Side-chain replacements in an antibody Fv against an ABM domain-containing protein

The antibody Fv considered here covers a mostly helical surface of an ABM domain-containing protein, where charged side chains lie among small polar residues and hydrophobic patches. All structures and binding outcomes described below come from computation rather than experiment.

Target sequence: MTITVNILYQGEGEKAHLFADEMVSSGLVYKIRQQSGNLRYEYFVPLDNQQAILLIDEWENQEAIDIHHKSPMMTKIAELREKYQLRLKVTRYQQID

Starting Fv: VH: QVQLQESGPGLVKPSETLSLTCTVSGFSISEQILHWVRQAPGKGLEWLGVIFDKDVVNYNTPFTSRLTISVDTSKNQFSLKLSSVTAADTAVYYCARMLLMEFHHWGQGTLVTVSS VL: EIVLTQSPDFQSVTPKEKVTITCRASQSVGNSLHWYQQKPDQSPKLLIKHASTLVSGIPSRFSGSGSGTDFTLTINSLEAEDAATYYCQQRYNPPATFGQGTKLEIK

This is the structural model for those sequences.
Amino acid sequence: MTITVNILYQGEGEKAHLFADEMVSSGLVYKIRQQSGNLRYEYFVPLDNQQAILLIDEWENQEAIDIHHKSPMMTKIAELREKYQLRLKVTRYQQID
Amino acid sequence: QVQLQESGPGLVKPSETLSLTCTVSGFSISEQILHWVRQAPGKGLEWLGVIFDKDVVNYNTPFTSRLTISVDTSKNQFSLKLSSVTAADTAVYYCARMLLMEFHHWGQGTLVTVSS
Amino acid sequence: EIVLTQSPDFQSVTPKEKVTITCRASQSVGNSLHWYQQKPDQSPKLLIKHASTLVSGIPSRFSGSGSGTDFTLTINSLEAEDAATYYCQQRYNPPATFGQGTKLEIK
Repeated sequence: MTITVNILYQGEGEKAHLFADEMVSSGLVYKIRQQSGNLRYEYFVPLDNQQAILLIDEWENQEAIDIHHKSPMMTKIAELREKYQLRLKVTRYQQID
Repeated sequence: QVQLQESGPGLVKPSETLSLTCTVSGFSISEQILHWVRQAPGKGLEWLGVIFDKDVVNYNTPFTSRLTISVDTSKNQFSLKLSSVTAADTAVYYCARMLLMEFHHWGQGTLVTVSS
Repeated sequence: EIVLTQSPDFQSVTPKEKVTITCRASQSVGNSLHWYQQKPDQSPKLLIKHASTLVSGIPSRFSGSGSGTDFTLTINSLEAEDAATYYCQQRYNPPATFGQGTKLEIK
């Protein structure tokens, strides 16, 4: 059963956007998309909160998420979140039908 | 207003090092994502690399052994050095700022000719 | 690396005609495909971002479409000032790559 994780990143000024740009341009997003069980890893700008950035992060199951969370990539993500001084709001969903 | 301006010698001899500076205004370079792109005469655009922080870079594969991109935050400048140049490195060199996956801000470009 | 192939390489066009330029990616880039206009002796200018979003200040005769691997830039009533070289670019995965360019000239 697939799991979707929405992460809303918020920071001062352009910091959330720069975080997403570094995640992509450094190649980290590409590496995450190559992880077993990753189905989606995409960034969006909310229309009513354009300083923020939304990540839609989709995985085949919880086991894939647990492996991702233990990976060296998660350490790099945490470093970038701190560099840009971001706040996170995380919401999890399971696919129904 | 955000502005980017490339500068450096217009003529470089083969086998020497091409060295360029991009001076930025309208923002602090220390928290910005900056790219170098070049264009040989009559040819298309070629991405060279990006710098995210003083020592965090990503270079296009053909250039990894020759290219150094660096930043001097006290002068609001970042630099490009390309070693062991040949005539194939003759191009207009641009610096550009990325935001929201977009290159909205480009420098005017500077032509570097590699010739004896 | 992701290769972008544009078509045509060159086109001589008459004002007021509809012009279509295509860009094909060697693998999916989602919507992370962008279009630039470059006039002689100028830096590139962003026209279309994320496949289909028109950049503020760009005339509405420009439009973009497509996703995944096949993308199109359309100029719906060519004006003389549109004579330029057009490039597609992907930023889905590094290295960021450009198409080889499409040069439009006025007849």

Binder residues carry the prefix H: for the heavy chain or L: for the light chain, and target residues have no prefix. Numbering is sequential along each chain. Each step is compared with the parent sequence, the best design up to that point.

In step 1, variant H:p.Leu99His is predicted to be strongly affinity-lowering. H:Leu99, in CDR-H3, rests against target Glu14 and Leu18. A more polar ring may suit that patch poorly, but the variant cannot be placed reliably on the target, so its contacts are unknown. The parent sequence stands.

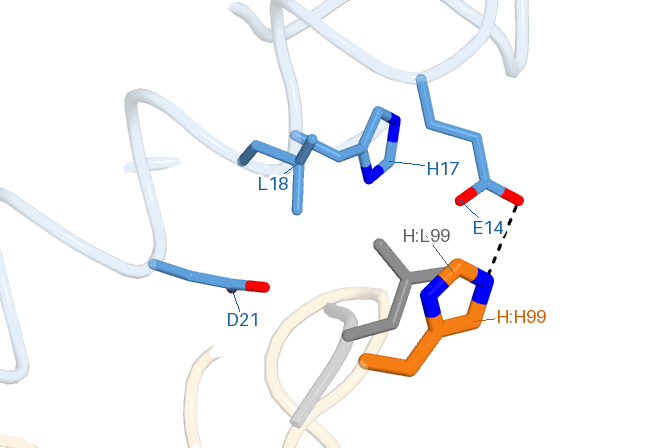
H:p.Leu99His, with the old side chain in gray, the new one in orange, and target Glu14, His17, Leu18 and Asp21 in blue. In every panel, a dashed line is a polar contact in that particular model; the description keeps to bonds found in a majority of the models.

In step 2, upon L:p.Pro94Asn, the complex is expected to form less readily. This CDR-L3 proline lies against Ser25 and Gly27. Asparagine hydrogen-bonds to the Ser25 backbone but leaves Gly27, and H:Phe52 loses a backbone hydrogen bond to Lys83. Proline's rigidity may matter more than the added polar contact, and it is retained.

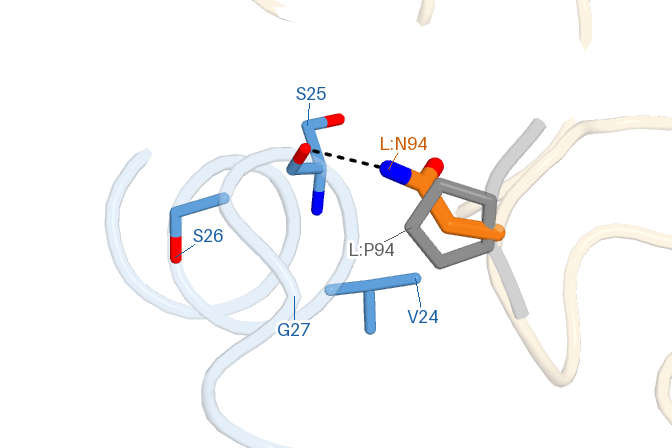
L:p.Pro94Asn beside target Val24, Ser25, Ser26 and Gly27.

In step 3, with H:p.Leu99His + L:p.Arg91Tyr in place, the target is predicted to be engaged better than by the parent sequence. H:His99 trades leucine's contacts for packing and a hydrogen bond with His17. In CDR-L3, L:Arg91 only grazes Val24, whereas tyrosine sits against Ser25. Comparison with step 1 shows that the tyrosine makes the difference when histidine is present, although its effect alone is untested. Both replacements are carried forward.

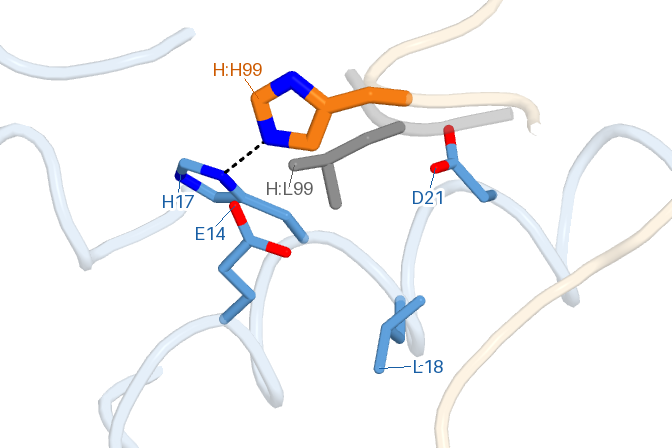
H:p.Leu99His beside target Glu14, His17, Leu18 and Asp21.

In step 4, variant H:p.His99Asn + H:p.Leu100Tyr + L:p.Tyr92Glu is computed to be strongly affinity-lowering. In the parent sequence, both heavy-chain residues contact His17, and L:Tyr92 of CDR-L3 lies against Arg33. No dependable model of the new complex emerges, so the loss cannot be traced to a particular replacement. None is kept.

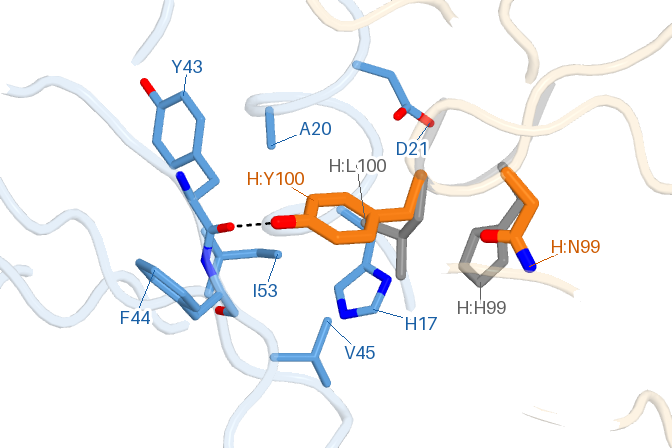
H:p.His99Asn + H:p.Leu100Tyr near target His17, Asp21, Tyr43 and Val45.

In step 5, upon H:p.Met98Ser, the complex is predicted to form far less readily. The CDR-H3 methionine packs against Asp21, which the short serine scarcely reaches. H:His99 gains a hydrogen bond to Glu14, but H:Arg97 loses its salt bridge to that residue. Methionine, which stays, may therefore also help position the surrounding loop.

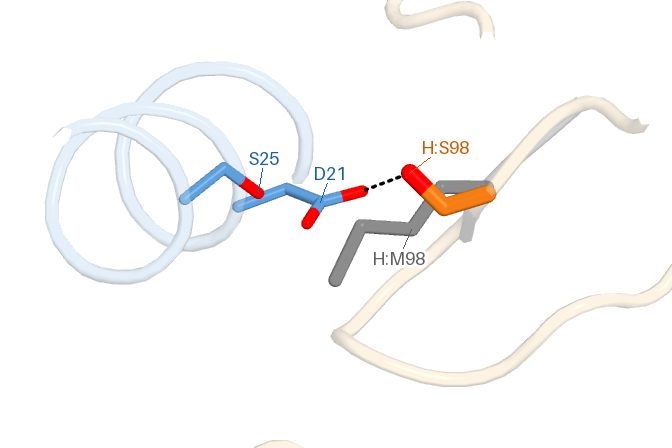
H:p.Met98Ser beside target Asp21 and Ser25.

In step 6, with L:p.Ala96Ile in place, modelled engagement of the target improves. Neither side chain at this CDR-L3 position makes lasting contact with the target. Elsewhere, L:Gln27 gains a hydrogen bond to Tyr30, L:Tyr92 packs against the same ring, and H:His99 reaches Glu14, while L:Tyr91 leaves Ser25. The larger side chain probably acts indirectly, by adjusting how the loops sit. It joins the parent sequence.

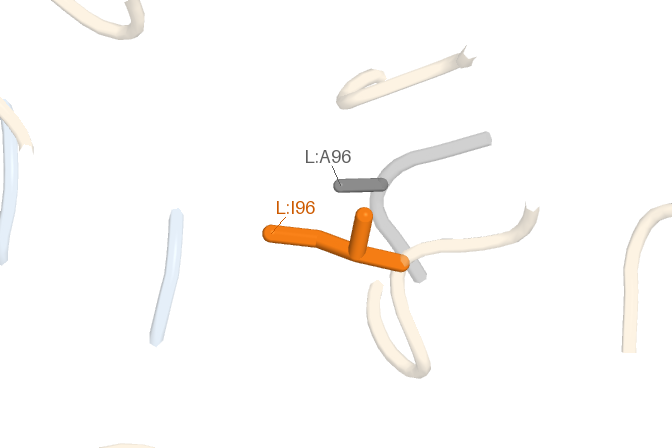
L:p.Ala96Ile, with no target residue near enough to be drawn.

In step 7, variant H:p.Ile33Met + H:p.Phe52Ala + H:p.Met101Trp is predicted to be roughly affinity-preserving. In CDR-H1, H:Met33 exchanges contact with Leu18 for Ser25. In CDR-H2, H:Ala52 gives up the ring's packing against Glu22, Ser25 and Ser26. In CDR-H3, H:Trp101 reaches Tyr43 and adds hydrogen bonds to Asp21 and the Ala20 backbone. Gains and losses plausibly cancel, and the parent sequence is unchanged.

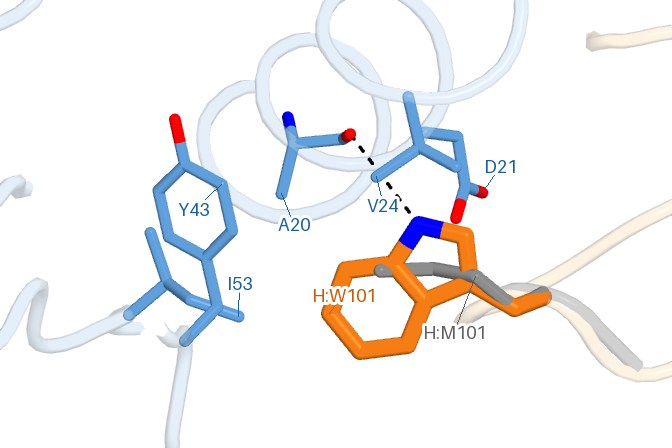
H:p.Met101Trp among target Ala20, Asp21, Val24 and Tyr43.

In step 8, upon H:p.Leu100His, the complex is expected to form less readily. This CDR-H3 leucine touches His17 and Val45. Histidine keeps the His17 contact and hydrogen-bonds to Glu14, but leaves Val45. The H:Arg97 salt bridge and the bond from H:His99 to His17 also disappear, suggesting that the new polar contact comes at its neighbours' expense. Leucine stays.

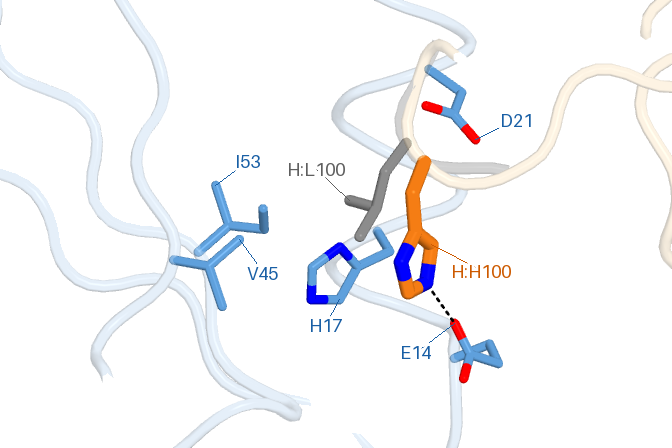
H:p.Leu100His near target Glu14, His17, Asp21 and Val45.

In step 9, with H:p.Phe52Asn + H:p.Leu100Gly in place, the target is predicted to be engaged less well. A hydrogen bond to Glu22 replaces phenylalanine's broad packing. Glycine keeps the backbone bond to Asp21 but has no side chain to cover His17 and Val45. H:His99 also lets go of His17, and H:Arg97 of Glu14. Lost packing is a likely cause, though the two effects cannot be separated. The pair is dropped.

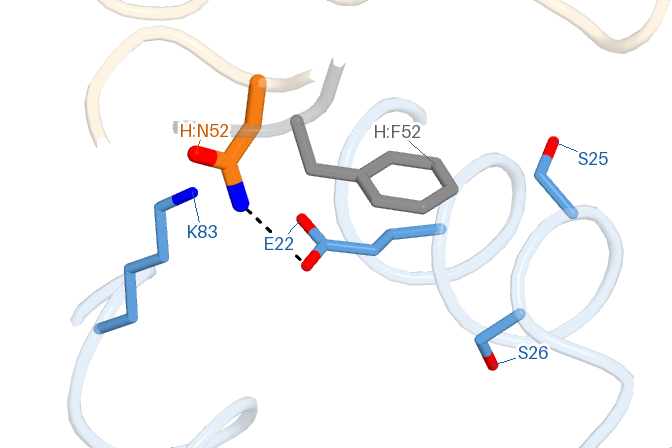
H:p.Phe52Asn beside target Glu22, Ser25, Ser26 and Lys83.

In step 10, variant H:p.Met98Thr is computed to be affinity-lowering. Threonine hydrogen-bonds to Asp21 where methionine packs against it, while H:Arg97 loses its salt bridge and H:Leu100 leaves Val45. As with serine, a short hydroxyl-bearing side chain seems unable to support the loop, and methionine remains.

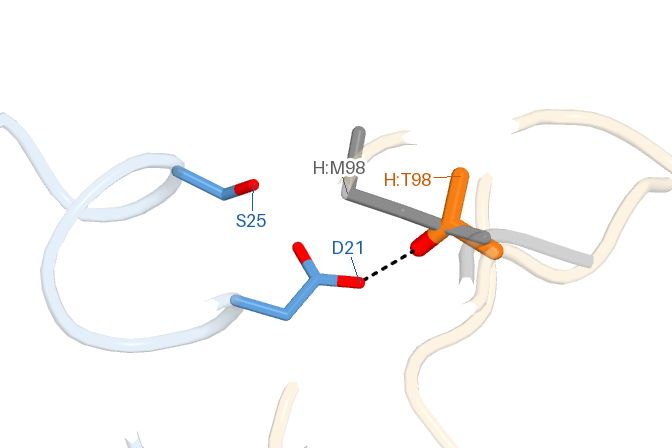
H:p.Met98Thr beside target Asp21 and Ser25.

In step 11, upon H:p.Phe52Tyr + H:p.Arg97His + H:p.His99Ser, the complex is predicted to form far less readily. Tyrosine reproduces phenylalanine's contacts. In CDR-H3, however, H:His97 makes no salt bridge to Glu14, and H:Ser99 loses His17 and only brushes Glu14 and Asp21. These losses are the likelier explanation, although no replacement is tested separately. The parent sequence stands.

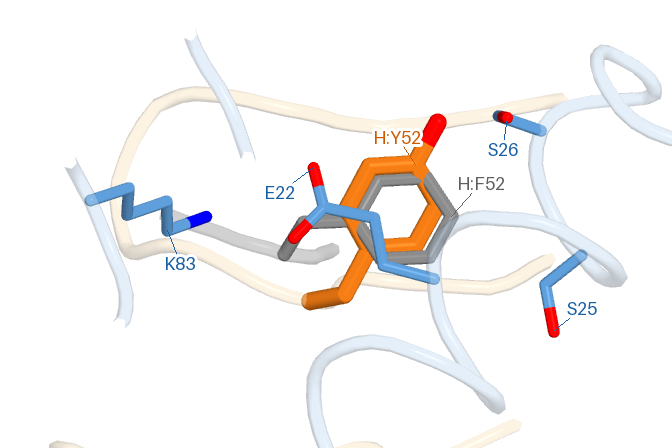
H:p.Phe52Tyr beside target Glu22, Ser25, Ser26 and Lys83.

In step 12, with H:p.Ile33Ser + H:p.Met98Thr in place, modelled engagement is far poorer. H:Ile33 spans Leu18, Asp21 and Glu22, whereas serine hydrogen-bonds to Asp21 and Ser25. H:Thr98 hardly reaches Asp21. The binder shifts on the target, drawing H:Phe52 off Ser25 and Ser26. The loss exceeds that for threonine alone, suggesting that isoleucine's bulk helps seat the binder. Neither replacement is kept.

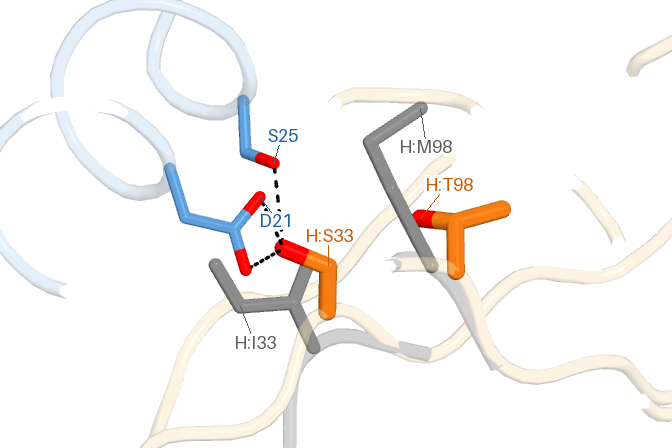
H:p.Ile33Ser + H:p.Met98Thr near target Asp21 and Ser25, with the old binder superimposed on the new pose.

In step 13, variant H:p.Asp53Gln + H:p.Asn58Thr + L:p.Asn93Ile is predicted to be roughly affinity-preserving. In CDR-H2, the salt bridge from H:Asp53 to Lys83 becomes a hydrogen bond, and H:Thr58 lacks asparagine's bond to the Ser25 backbone. In CDR-L3, L:Ile93 rests against Tyr30 as asparagine does. These positions appear tolerant, but the parent sequence is retained.

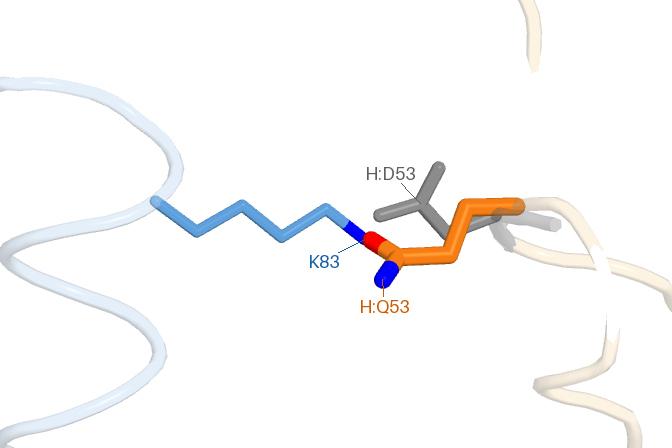
H:p.Asp53Gln beside target Lys83.

In step 14, upon H:p.Asp53Thr + H:p.Asn58Ser + H:p.Met101Leu, the complex is expected to form more readily. H:Thr53 gives up the salt bridge but hydrogen-bonds to Lys83 and Tyr84 and packs against Leu18 and Tyr84. H:Ser58 loses the bond to Ser25, while H:Leu101 keeps hold of Asp21 and Val24 but not Ala20. Threonine's hydroxyl and methyl groups plausibly suit its partly polar, partly hydrophobic surroundings, but the gain belongs to the set. All three are carried forward.

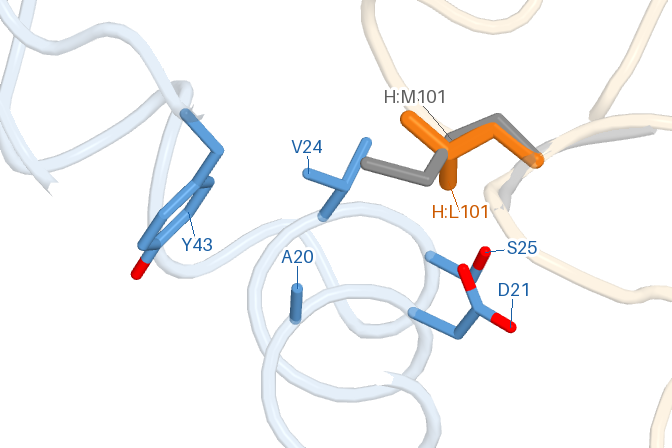
H:p.Met101Leu among target Ala20, Asp21, Val24 and Ser25.

In step 15, with L:p.Tyr92Val + L:p.Pro94Ile in place, the target is predicted to be engaged less well. Valine keeps tyrosine's contact with Tyr30 but falls short of Arg33. Isoleucine touches only Ser26, where proline follows Ser25, Ser26 and Gly27. Shape and reach seem to matter here beyond hydrophobicity, and the pair is set aside.

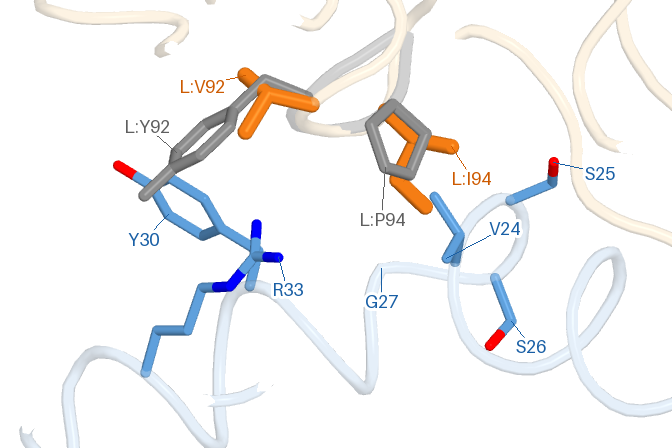
L:p.Tyr92Val + L:p.Pro94Ile near target Ser25, Ser26, Gly27, Tyr30 and Arg33.

In step 16, variant H:p.His99Lys + L:p.Tyr92Gln + L:p.Asn93Trp is computed to be affinity-lowering. H:Lys99 abandons His17 and forms a salt bridge with Glu14 while H:Arg97 loses its own, so the charge pair is merely exchanged. L:Gln92 replaces aromatic packing with a hydrogen bond to Arg33, and L:Trp93 covers Arg33 as well as Tyr30. The new contacts apparently fail to repay the losses, and the parent sequence stands.

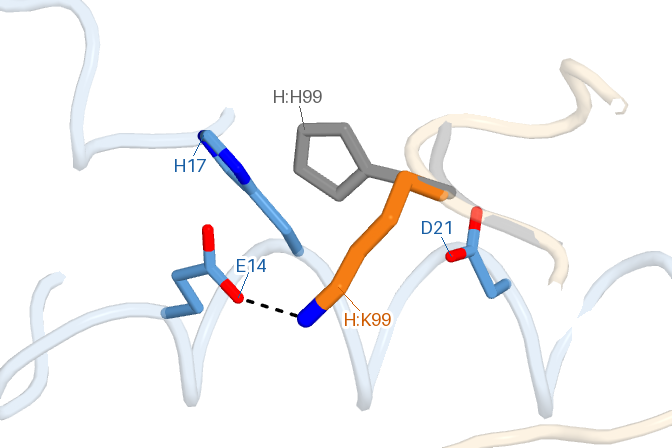
H:p.His99Lys beside target Glu14, His17 and Asp21.

In step 17, upon H:p.Thr53Ser, the complex is predicted to form about as readily. Serine keeps the backbone bond to Lys83 and the packing against Tyr84, but loses Leu18 and threonine's side-chain hydrogen bonds. H:Glu31 now contacts Leu18, which may compensate. Threonine is retained.

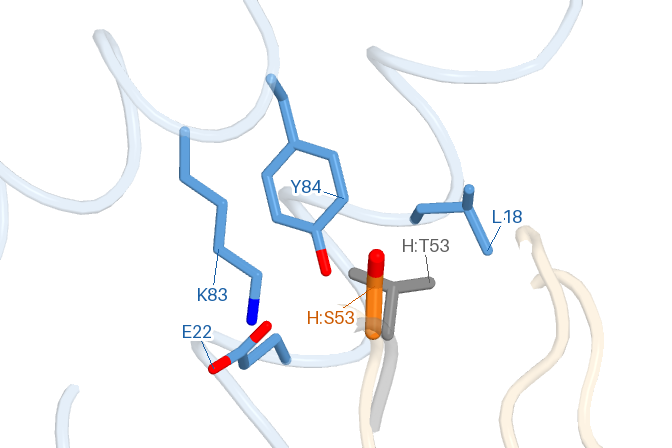
H:p.Thr53Ser among target Leu18, Glu22, Lys83 and Tyr84.

The best design overall is that of step 14, which differs from the start by H:p.Asp53Thr + H:p.Asn58Ser + H:p.Leu99His + H:p.Met101Leu + L:p.Arg91Tyr + L:p.Ala96Ile. Its interface is modelled with confidence, and it is predicted to bind far better than the starting Fv.

Final Fv: VH: QVQLQESGPGLVKPSETLSLTCTVSGFSISEQILHWVRQAPGKGLEWLGVIFTKDVVSYNTPFTSRLTISVDTSKNQFSLKLSSVTAADTAVYYCARMHLLEFHHWGQGTLVTVSS VL: EIVLTQSPDFQSVTPKEKVTITCRASQSVGNSLHWYQQKPDQSPKLLIKHASTLVSGIPSRFSGSGSGTDFTLTINSLEAEDAATYYCQQYYNPPITFGQGTKLEIK

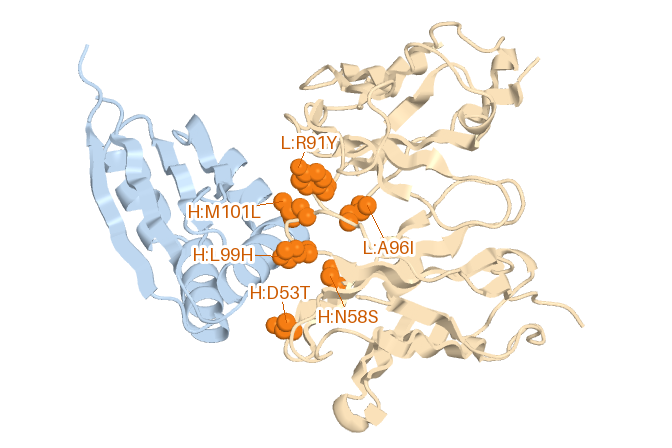
The whole final complex, with the target in pale blue, the binder in pale orange and the side chains that differ from the start as orange spheres.

The predictions favor a CDR-H3 that follows the target closely from Glu14 to Ser25. H:Arg97 supplies a positive charge to Glu14, and every variant seen to lose that salt bridge fares worse. Long or branched nonpolar side chains suit H:Met98, H:Leu100 and H:Leu101, with the leucines also making backbone hydrogen bonds to Asp21. H:His99 pairs with His17, but is favored only in the company of L:Tyr91.

Around this core, the models prefer hydrophobic bulk at H:Ile33 and an aromatic ring at H:Phe52, unless other contacts make up for its removal. A small hydroxyl-bearing residue such as H:Thr53 fits beside Lys83 and Tyr84. In the light chain, they favor the reach of L:Tyr92 across Tyr30 and Arg33, the compact ring of L:Pro94 along Ser25 to Gly27, and the bulk of L:Ile96 away from direct contact. The main things to avoid are shortening the central packing residues and adding hydrogen bonds or charges that displace contacts already in place.